Engineer: How does a binder grip a helical surface where hydrophobic side chains lie among charged ones? That is the problem on this Bacteroidota acylphosphatase.

The target is: MIKCLSIKVSGKVQGVGYRYFAVDAARKTGINGYVKNETDGTVFIEAEGTQEQLDIFISLCRKGPGRSMVTNIIFQSSPTMGHNSFRIR

The starting 82-residue minibinder is: NERKEREKLKRLLKLLKKIFEEYEERGIKIPFSKEEIKTILEHADSVKQVIGMFKVVFKHVKKQSPEAAEEAKERVEEVLKQ

The predicted pose of the binder on its target:
Amino acid sequence: MIKCLSIKVSGKVQGVGYRYFAVDAARKTGINGYVKNETDGTVFIEAEGTQEQLDIFISLCRKGPGRSMVTNIIFQSSPTMGHNSFRIR
Amino acid sequence: NERKEREKLKRLLKLLKKIFEEYEERGIKIPFSKEEIKTILEHADSVKQVIGMFKVVFKHVKKQSPEAAEEAKERVEEVLKQ
Repeated sequence: MIKCLSIKVSGKVQGVGYRYFAVDAARKTGINGYVKNETDGTVFIEAEGTQEQLDIFISLCRKGPGRSMVTNIIFQSSPTMGHNSFRIR
Repeated sequence: NERKEREKLKRLLKLLKKIFEEYEERGIKIPFSKEEIKTILEHADSVKQVIGMFKVVFKHVKKQSPEAAEEAKERVEEVLKQ
């Protein structure tokens, strides 16, 4: 069963390689969707996959790359979009 | 019972750590680093989540060694029986 989540990542998460980290994490777990920087300093991720894939992906996102510091992560269900890749936007 | 479920979770986490160490020694590759495995296992809150994570990882193992994947599955099932 494919699900889609909208994810907002807060903290020291821009300018630290977070988006490239997210692309790598998505590839390893089988997640499709996209990641982008927001003007408020957060990182937004739309992530599509099975619940099992999403659980692993979120666990990796909570840690982030070594230069990052994730202080908060919020996610909620969103309609599936039928993504077939994971890209930076 | 909550205590029993939490003890089962601890046993599963110990088992999975051991299995991943054994895979490293055997040259069985998985697409997650040692630190990523640690992170994934530390954030697991339930037996169900651990089983789900196990399934994702073991798809990669099954391609390399169906026997290693079956061995791990049997070990996990034994812990779940307790």

Analyst: Every structure and binding effect here is a computational prediction, not a measurement.

Engineer: Binder I40, in helix 2, rests against target I56 and L60. What does I40R do to binding?

Analyst: It weakens predicted binding, and the candidate has no reliable placement. A charge is probably costly against those hydrophobic residues.

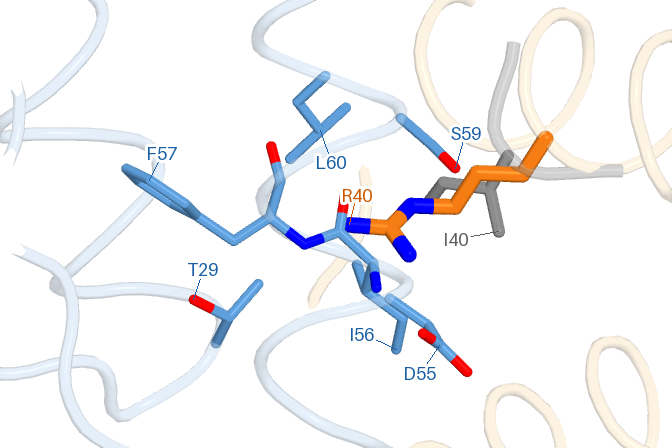
I40R overlaid on the earlier pose near target I56 and L60, with the old side chain gray, the new orange and target residues blue. The close-ups each come from a single predicted structure, whose polar contacts are dashed; the description keeps to bonds found in a majority of the models.

Engineer: G52, in binder helix 3, grazes target E52. Would G52K give me a better binder?

Analyst: No, a worse one is predicted, with no trustworthy pose. Lysine may need more room than this position offers.

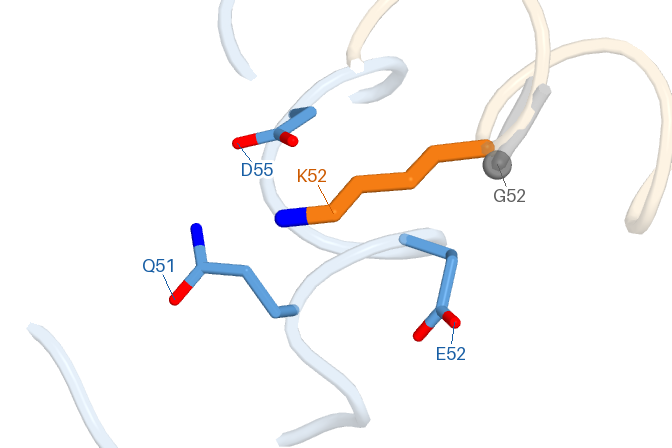
G52K beside target Q51, E52 and D55.

Engineer: H43, in binder helix 2, lies against target S59 and R62. Is H43Q a keep, a cut, or indifferent?

Analyst: Keep; modelled binding improves. Glutamine preserves both contacts and hydrogen-bonds to target R62 and the S59 backbone, which likely explains the gain.

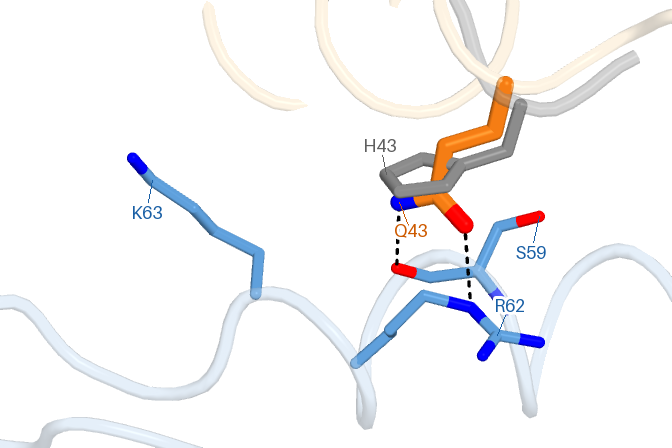
H43Q with target S59, R62 and K63.

Engineer: M53, in binder helix 3, meets target I56. Is M53L favourable?

Analyst: Yes, predicted favourable, so it carries forward. Leucine retains that contact, and binder K55 gains a salt bridge to target E52. A less flexible hydrophobic side chain may settle more readily here.

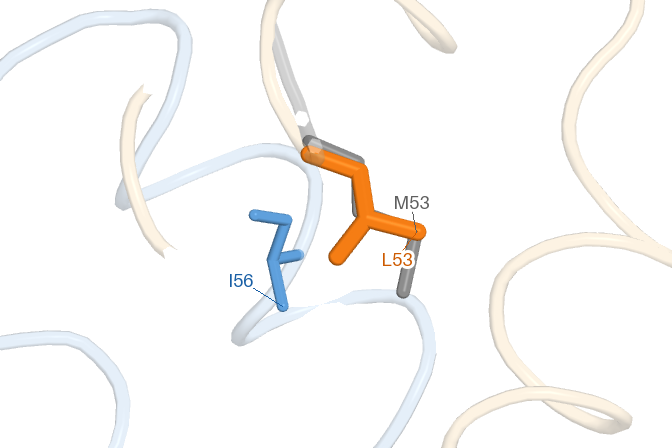
M53L next to target I56.

Engineer: Q49, in the same helix, brushes target D55. Does Q49K make a stronger partner than the best design so far?

Analyst: Yes, a stronger one by prediction, and it stays. Lysine also only skims D55, so the contacts don't explain it, though longer-range charge attraction could.

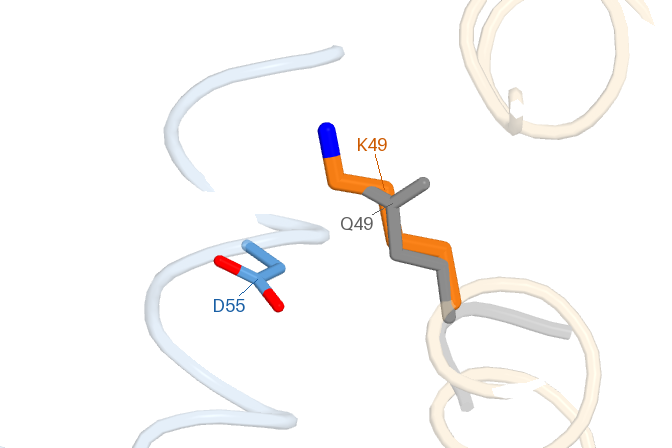
Q49K near target D55.

Engineer: If I40F replaces the isoleucine on target I56 and L60, should we expect improvement?

Analyst: No, expect a decline. The ring meets target D55, I56 and S59 but leaves L60. Despite new hydrogen bonds elsewhere, binder E36 and T39 lose their packing against target K28 and K63 respectively, suggesting that the bulk displaces helix 2.

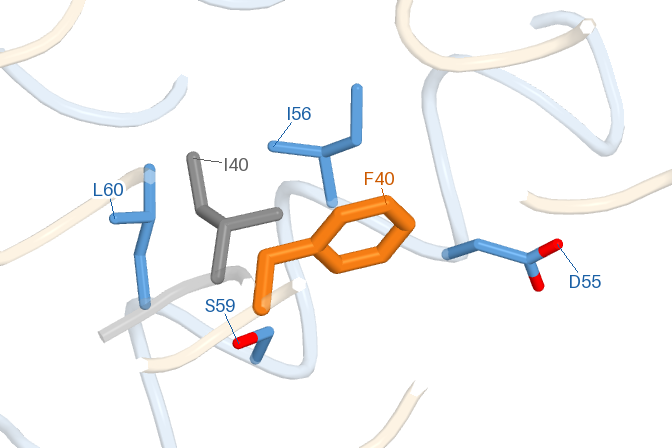
I40F among target D55, I56, S59 and L60.

Engineer: Binder G52 now lightly touches target E52 and I56. What does G52M do?

Analyst: It weakens computed binding. Methionine contacts target E52 and D55, and binder K49 gains a salt bridge to D55, but binder Q43 loses its hydrogen bond to target R62. As with lysine, added bulk may disturb how the binder sits.

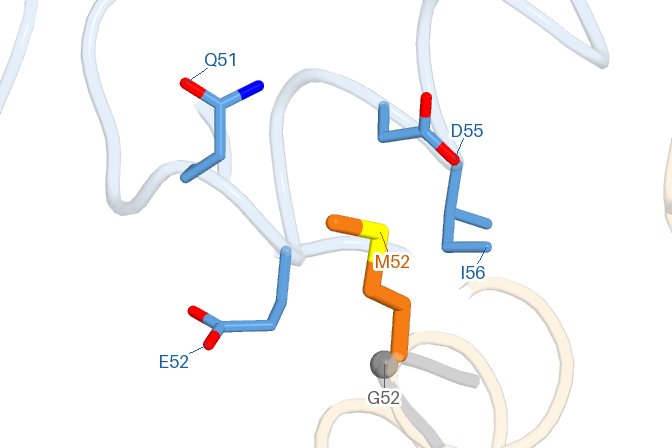
G52M with target Q51, E52, D55 and I56.

Engineer: Binder L53 leans on target I56. Would ordering L53S get me a better binder?

Analyst: No, a far worse one is predicted. Serine still reaches I56, but binder F32 loses contact with it. A small polar group probably covers this hydrophobic spot poorly.

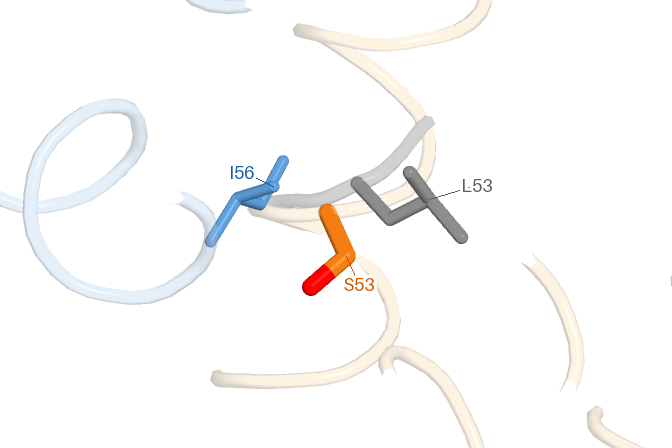
L53S beside target I56.

Engineer: Back at binder I40, against target I56 and L60, what is your call on I40Y?

Analyst: Cut; predicted binding worsens greatly. Tyrosine touches target D55 and I56 but not L60, and helix 2 loses the same packing as with phenylalanine. Aromatic rings appear too large here.

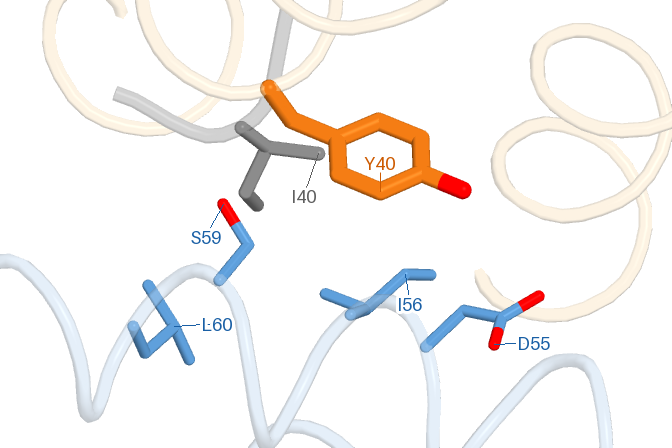
I40Y among target D55, I56, S59 and L60.

Engineer: F32, in a binder loop, nestles against target K28, T29 and I56. Is F32H favourable?

Analyst: No, strongly unfavourable in the prediction, with no dependable pose. Smaller and more polar, histidine likely cannot replace the phenyl ring's hydrophobic packing.

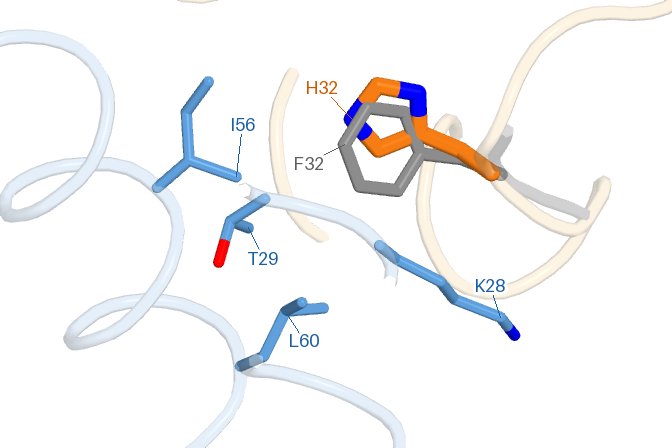
F32H overlaid on the earlier pose near target K28, T29, I56 and L60.

Engineer: T39, in binder helix 2, contacts target K63. Does T39M give the target a stronger partner?

Analyst: No, a much weaker one, as modelled. Methionine still contacts K63, so the contacts leave this drop unexplained.

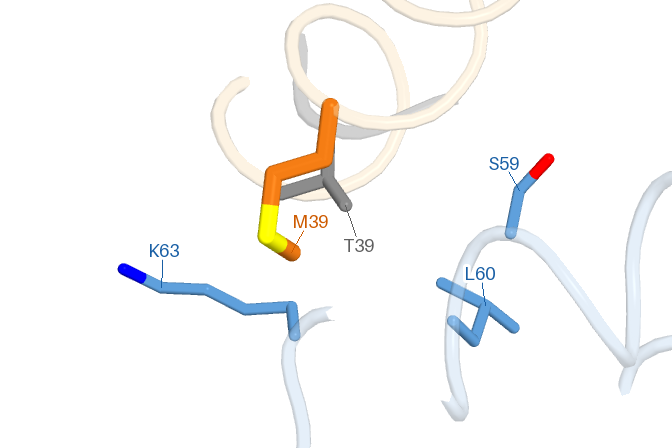
T39M with target S59, L60 and K63.

Engineer: L13, in binder helix 1, has no consistent target contact. Should we expect L13K to help?

Analyst: Yes, improvement is expected, and it joins the best design so far. Lysine makes no steady contact either. Binder K49 now packs against target D55, while binder K55 stops packing against target E52. The effect is presumably indirect, its cause unclear.

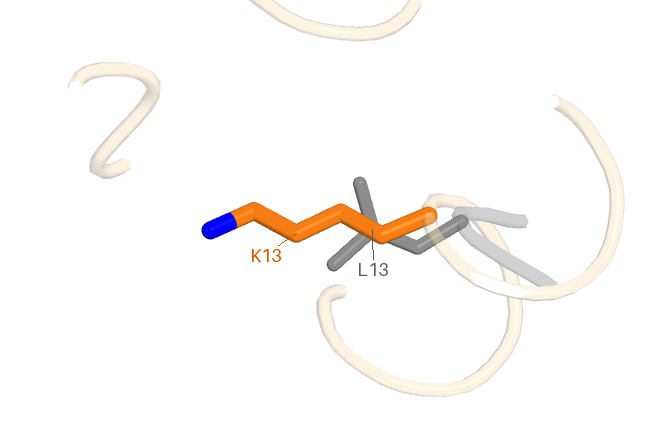
L13K, with no target residue near enough to draw.

Engineer: Binder Q43 touches and hydrogen-bonds to target S59 and R62. What does Q43W do to binding?

Analyst: It sharply weakens predicted binding. Tryptophan touches both residues but makes neither hydrogen bond, suggesting that packing cannot substitute for them.

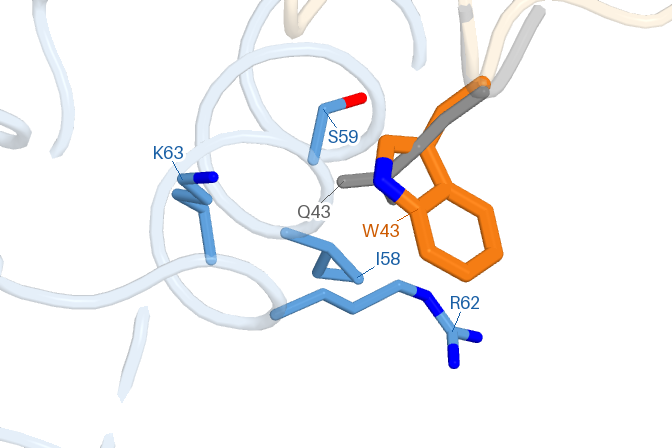
Q43W near target I58, S59, R62 and K63.

Engineer: E21, in binder helix 1, makes no lasting target contact. Would E21G give me a better binder?

Analyst: No, a roughly equivalent one is predicted, so E21 stays. Glycine doesn't engage the target either, which may be why little changes.

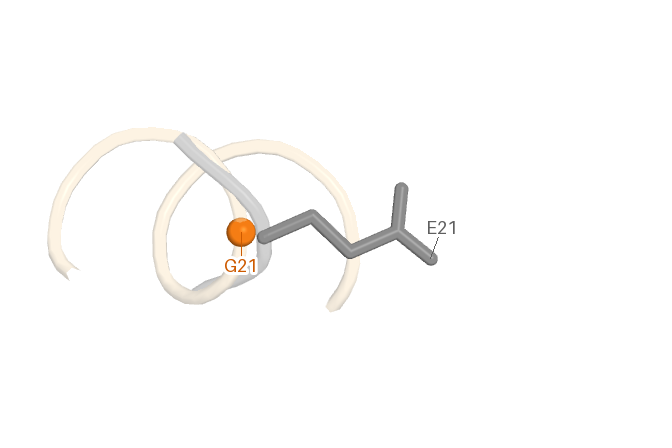
E21G, with no target residue within drawing range.

Engineer: E36, in binder helix 2, touches target K28 and L60, forms a salt bridge with K28, and sits near target D24. Keep or cut E36D?

Analyst: Keep; computed binding improves. Aspartate holds the packing and salt bridge without lying close to D24, so the shorter acid probably eases repulsion. Binder P31 also gains contact with target K28, while binder K49 loses its packing against target D55.

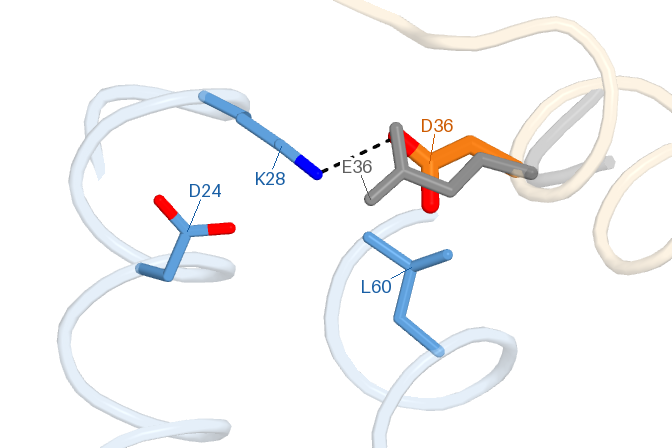
E36D with target D24, K28 and L60.

Engineer: With that in place, binder Q43 still hydrogen-bonds to target S59 and R62. Is Q43W favourable in this setting?

Analyst: No, the prediction is strongly unfavourable. Tryptophan now lies against target D55 and S59, and the lost hydrogen bonds are again the likely cost.

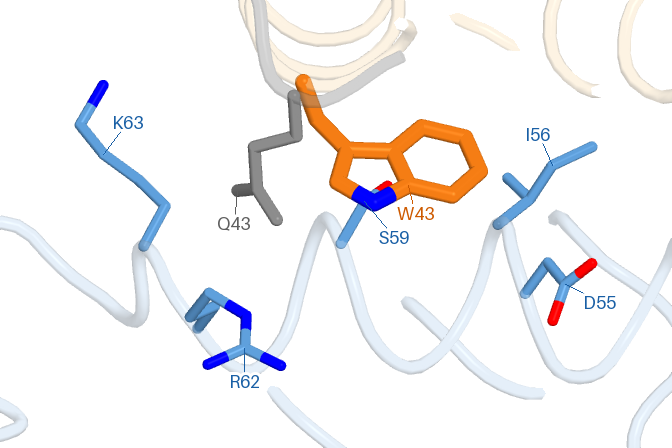
Q43W near target D55, S59 and R62.

Engineer: Which candidate is best overall?

Analyst: The one carrying L13K/E36D/H43Q/Q49K/M53L, predicted to bind far better than the start, with a confidently modelled interface.

Its sequence is: NERKEREKLKRLKKLLKKIFEEYEERGIKIPFSKEDIKTILEQADSVKKVIGLFKVVFKHVKKQSPEAAEEAKERVEEVLKQ

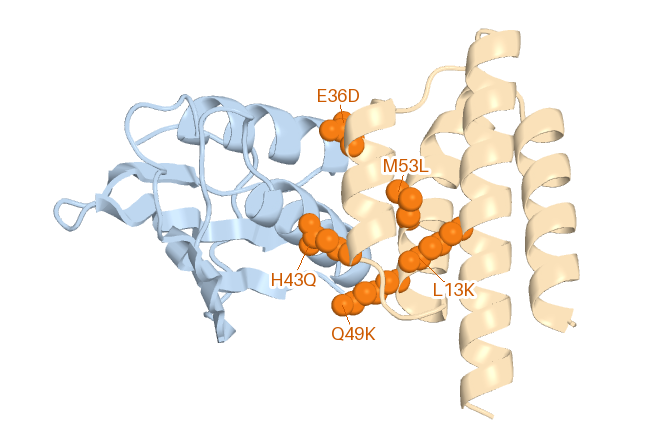
The final complex, with the target pale blue, the binder pale orange and side chains that differ from the start as orange spheres.

Engineer: So what does this target want from a binder?

Analyst: The predictions favour hydrophobic cover for target I56, supplied by binder F32, I40, L53 and V56, with I40 also reaching target L60. Around that patch they favour polar groups of suitable length: glutamine at binder position 43 to hydrogen-bond with target S59 and R62, aspartate at 36 to pair with target K28 while avoiding D24, and threonine at 39 against target L60 and K63. Lysines at binder positions 13 and 49 are also preferred, for less certain reasons.

On the binder, the predictions argue against arginine or aromatic rings at 40, polar replacements at 32 and 53, long side chains at 52, methionine at 39 and tryptophan at 43.